Client: Which surface of the target, an rRNA metabolism protein, does this minibinder aim to cover?

The target sequence is: MVNTVARIKKAGKNFEIIVDLDNALSFKKGTSKSIEAEGDKIFSDSKKGFAASNADLMAAFGTNDIGTIAQAIVKSGEILVTQEHRDEEREKKMKQVVDFLVTNAVDQNGRPYTPDKIKSSLEQAHVNIKNMPVENQIKDIMSALIKIIPIRLETKRIKITIPAIHTGQAYGIITQYKEEERWLDDGSLEAIISVPSGIVIDFFDKLNGVTHGSALTEEIKGGKD

The 63-residue starting binder is: SNLSQLGQRKAQFLKLKAKFALEDGMSKEEIRRRVERFLYQYRGDISERERRIIFRRAMEMLQ

Consultant: The surface of interest lies near the target's C-terminal end, where a helix runs through a loop into a strand. All structures here are computed rather than measured, as is every verdict on whether a mutation strengthens, weakens or maintains binding.

Client: A quick check on the binder mutation L16→H: gain, loss, or wash?

Consultant: A predicted loss. It puts a polar ring in place of a hydrophobic side chain in helix 1. Neither the starting binder nor the variant can be placed reliably on the target, so contacts cannot explain the result.

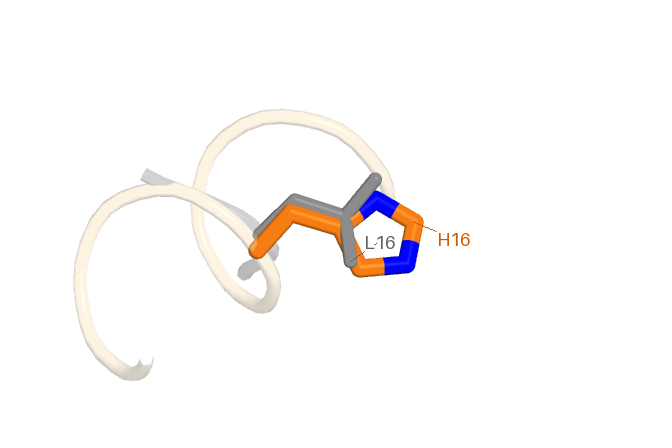
L16→H, with the old binder laid onto the new pose, the old side chain gray and the new one orange; target residues, otherwise blue, are too distant to be drawn. Throughout, dashed lines are the polar contacts of just the one model drawn; the text follows the consensus of the predictions, so the two can differ.

Client: How do you rate K19→N + F20→W?

Consultant: Harmful, by prediction. Helix 1 gives up a positive charge and takes on a larger aromatic ring. The placement remains uncertain, and the starting design remains the incumbent, the best so far, on which the next step builds.

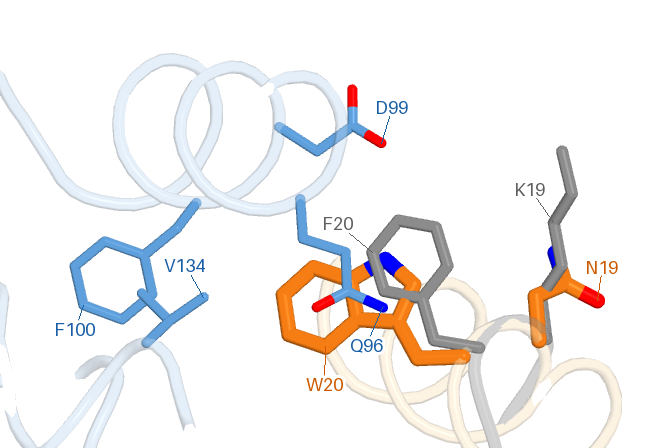
K19→N + F20→W, with the old binder laid onto the new pose, near target Q96, D99, F100 and V134.

Client: Does A21→G + Y42→W improve complementarity at the interface?

Consultant: No, predicted binding worsens. Glycine may loosen helix 1, while tryptophan adds bulk to helix 2, but this step does not separate their effects or yield dependable contacts.

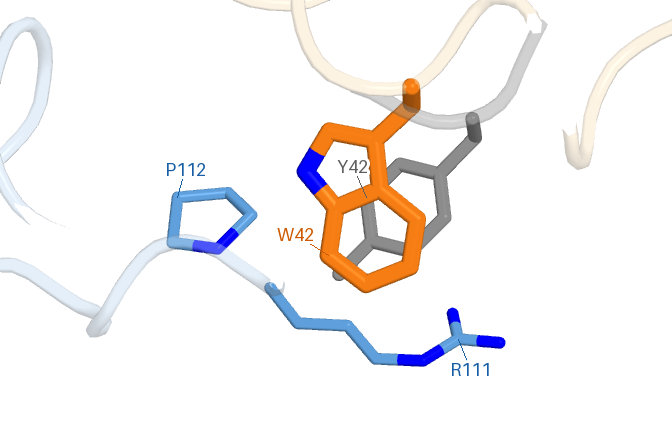
Y42→W, with the old binder laid onto the new pose, near target R111 and P112.

Client: Can you help me understand how E23→I affects recognition of the target?

Consultant: Recognition is expected to suffer. A carboxylate in helix 1 becomes a branched hydrophobic group, and there is still no trustworthy interface to interpret.

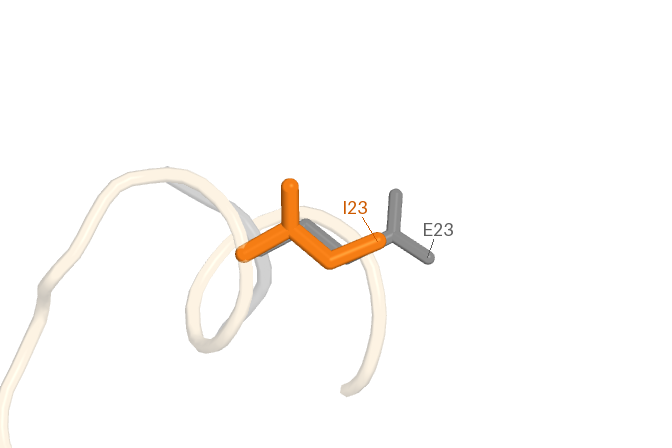
E23→I, with the old binder laid onto the new pose and no target residue near enough to draw.

Client: Does D24→N gain or lose affinity against the incumbent?

Consultant: It gains a great deal of predicted affinity and is carried forward. The binder now has a well-defined placement, with N24 in helix 1 hydrogen-bonding to the backbone of target S197. Asparagine keeps aspartate's size but drops the charge and can donate a hydrogen bond, which plausibly suits this loop.

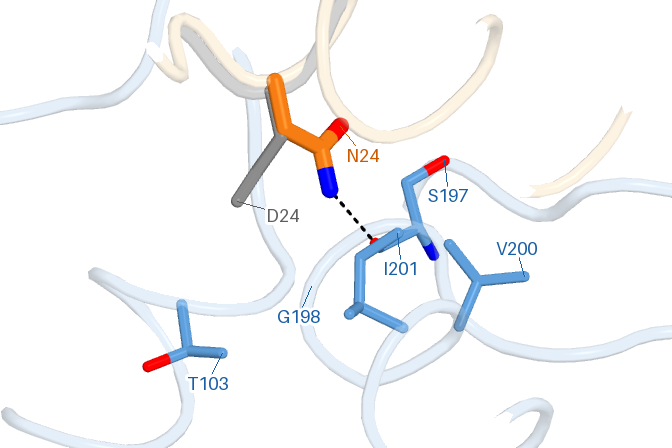
D24→N with target T103, S197, G198, V200 and I201.

Client: Does G44→N compromise binding?

Consultant: No, it is predicted to match the incumbent, and it is not kept. Neither residue at this helix 2 position makes lasting contact with the target.

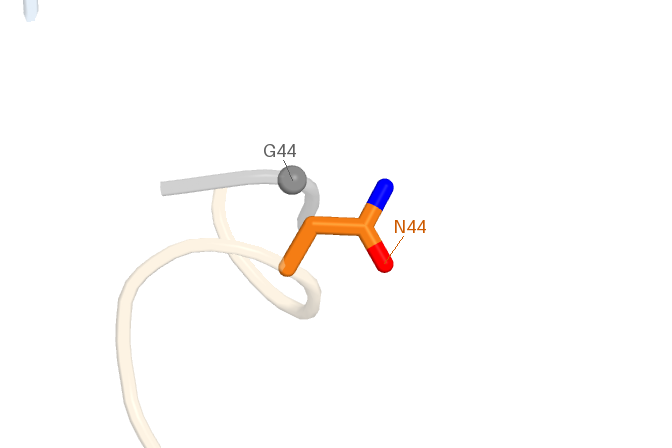
G44→N, with no target residue near enough to draw.

Client: Is R9→S a gain, a loss, or a wash?

Consultant: A large predicted loss. In helix 1, R9 lies against target S214 and hydrogen-bonds to its backbone. Serine is probably too short to do the same, and the binder's placement becomes uncertain.

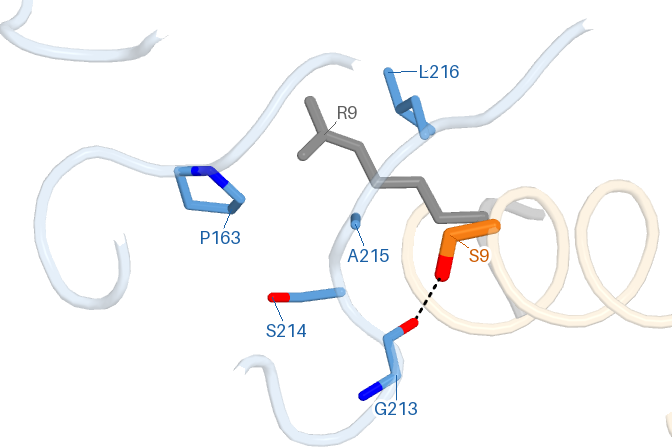
R9→S with target P163, G213, S214, A215 and L216.

Client: What is your rating of K10→Y + F20→Q?

Consultant: Very harmful, the predictions say. Both sit in helix 1. K10 hydrogen-bonds to the backbone of target H212 and rests against G213, while the binder's F20 nestles among target K156, I158, V200, F204 and E219. The variant has no reliable placement. Polar glutamine seems ill suited to that partly hydrophobic patch, but either mutation could be responsible.

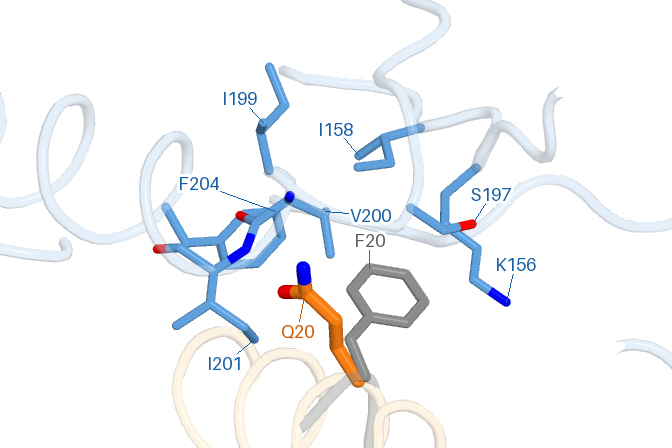
F20→Q, with the variant laid onto the earlier design's pose, among target K156, I158, V200, I201 and F204.

Client: Does L16→V + F20→M make for a better fit?

Consultant: No, computed binding worsens sharply. The binder's L16 lies across target F204, T217, E218 and E219, sharing F204 and E219 with its neighbour F20. The variant finds no settled position. Valine is shorter and less comfortable in a helix, and methionine lacks a flat ring, so either could undermine this packing.

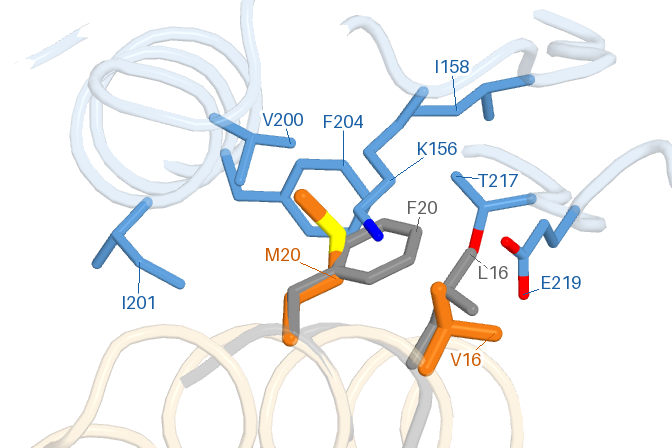
L16→V + F20→M, with the variant laid onto the earlier design's pose, among target I158, V200, F204, T217 and E219.

Client: What does R34→I do to recognition?

Consultant: Predicted recognition looks essentially the same, so R34 stays. From helix 2 it only grazes target I201 and D205, and isoleucine makes no persistent contact. There seems little to lose here in this incumbent.

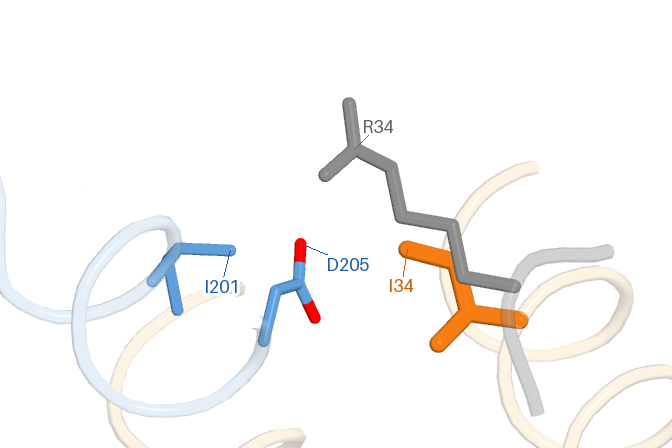
R34→I with target I201 and D205.

Client: Does A21→G, on its own, gain or lose affinity?

Consultant: It loses a great deal of predicted affinity. A21 in helix 1 merely brushes target I201, yet with glycine the placement becomes unreliable. So light a contact hardly explains that, and glycine's flexibility may be destabilising the binding helix.

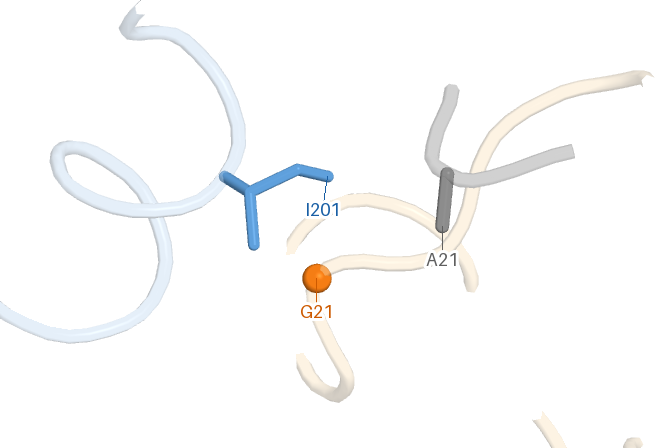
A21→G, with the variant laid onto the earlier design's pose, beside target I201.

Client: Is binding compromised by L6→D?

Consultant: No, it is a predicted improvement, and it joins N24 in the incumbent. In helix 1, L6 leans on target S214, whereas D6 hydrogen-bonds to it. A polar side chain may simply be a better neighbour for this loop serine.

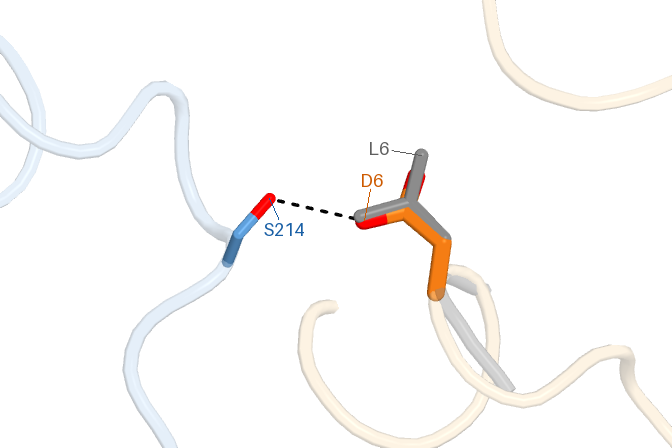
L6→D with target S214.

Client: A quick check on F13→H: gain, loss, or wash?

Consultant: A large predicted loss. F13 in helix 1 sits against target F204 and N208. Histidine keeps those contacts and adds hydrogen bonds to target N208 and T217. Elsewhere, binder R34 gains a salt bridge to target D205 and binder Y42 meets target G213, but binder D6 and R9 both lose hold of target S214. That loss, or the cost of burying a more polar ring, may outweigh the new bonds.

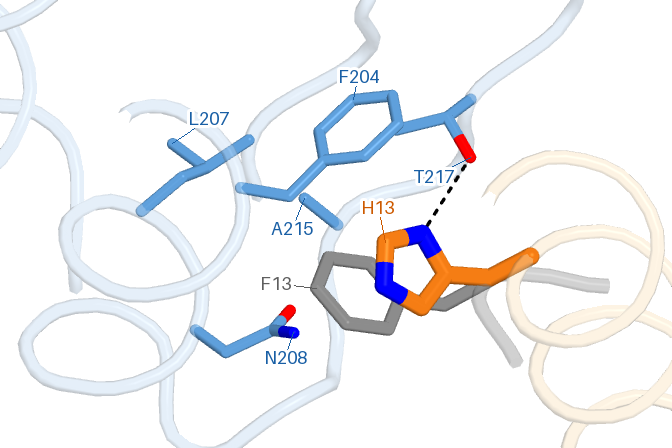
F13→H with target F204, L207, N208, A215 and T217.

Client: How would you rate K17→Y + Y42→W?

Consultant: Beneficial, by prediction, and both are carried forward. In helix 1, Y17 retains lysine's contacts with target I201 and F204, and trades the salt bridge to D205 for packing and a hydrogen bond. In helix 2, W42 retains tyrosine's hydrogen bond to target N208 and its contacts with N208 and H212, while also reaching G213 and bonding to the H212 backbone.

Binder K10 and Q41 gain hydrogen bonds to target S214 and N208 respectively, and binder R34 forms a salt bridge with target D205. Meanwhile, binder L16 parts from target E219, and binder F20 from target I158. Large rings with polar groups plausibly suit this mixed surface, though neither mutation can take sole credit.

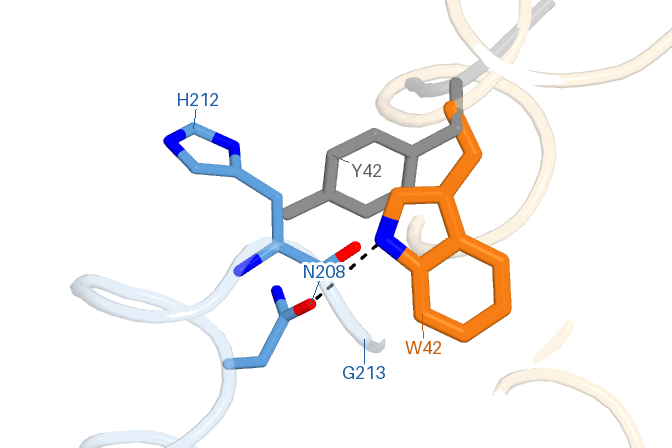
Y42→W with target N208, H212 and G213.

Client: Does D6→H improve complementarity?

Consultant: No, predicted binding is about unchanged, and D6 stays. Histidine makes no stable target contact, and the hydrogen bonds from binder D6 and K10 to target S214 disappear. Those bonds therefore look dispensable, so the earlier gain at position 6 may owe more to removing leucine.

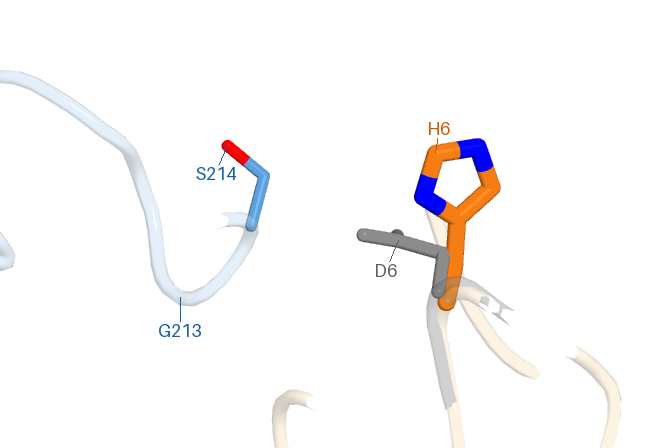
D6→H with target G213 and S214.

Client: I wonder how F13→Y affects recognition.

Consultant: It looks essentially the same in the prediction, so F13 stays. Tyrosine still meets target F204 and N208, adds backbone hydrogen bonding there, and extends to L207, G213 and T217. Binder F20 also regains target I158. The extra contacts bring no clear benefit, but set beside histidine, the result suggests this site prefers a six-membered aromatic ring.

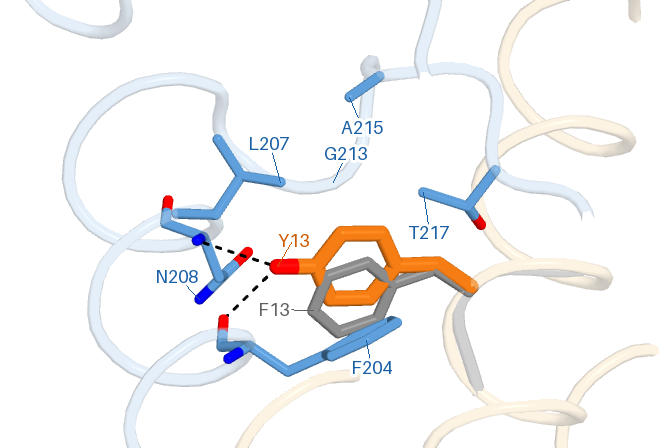
F13→Y with target F204, L207, N208, G213, A215 and T217.

Client: Does K10→T + K19→H gain or lose affinity against the incumbent?

Consultant: Predicted affinity falls steeply. Binder K10 lies against target G213 and hydrogen-bonds to S214 and to the backbones of H212 and G213, whereas T10 keeps no steady hold. Further along helix 1, K19's salt bridge to target E219 dwindles to a glancing contact with H19.

Binder D6, R9 and L16 also lose contacts with target S214, A215 and T217 respectively, although binder F13 reaches target T217 and binder F38 reaches target G213. The lysines' length and charge probably matter, but their shares cannot be separated.

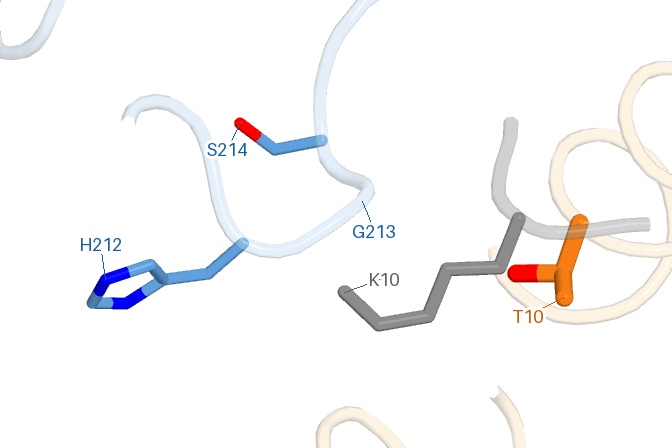
K10→T with target H212, G213 and S214.

Client: Which design comes out best overall?

Consultant: The one carrying L6→D + K17→Y + D24→N + Y42→W. It is predicted to bind far better than the start, with a confidently modelled interface.

Its sequence is: SNLSQDGQRKAQFLKLYAKFALENGMSKEEIRRRVERFLYQWRGDISERERRIIFRRAMEMLQ

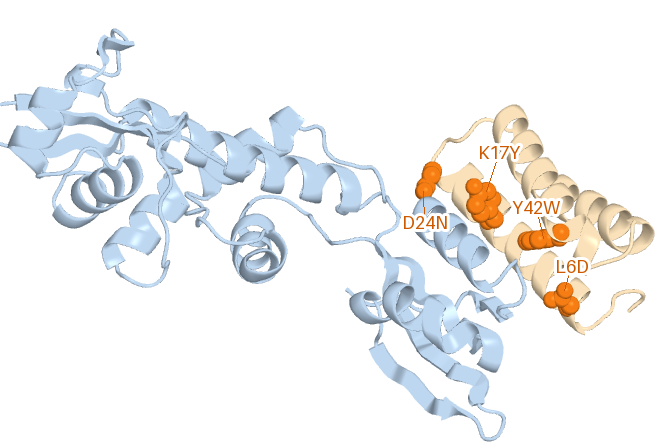
The whole final complex, with the target pale blue, the binder pale orange and the side chains that differ from the start as orange spheres.

Client: So what does this target want from a binder?

Consultant: The predictions favor a hydrophobic face on helix 1, with F13, L16, Y17 and F20 around target F204, and A21 against target I201. Position 13 accepts phenylalanine or tyrosine. At one end, they favor long, basic R9 and K10 reaching the backbone of the target's H212–S214 loop, with a polar residue at position 6. At the other, they favor neutral N24 over aspartate beside target S197, while binder K19 and E23 pair with target E219 and K156.

Helix 2 lends support, with F38, Q41 and W42 around target N208, the tryptophan also reaching the loop, and R34 pairing with target D205.

The predictions argue against glycine at 21, histidine at 13 and serine at 9. Replacing K10, L16, K19 or F20 also looks risky, though that evidence comes only from paired mutations. Added hydrogen bonds alone do not reliably improve predicted binding, so the designs favored keep both the aromatic centre and the hold on the loop's backbone.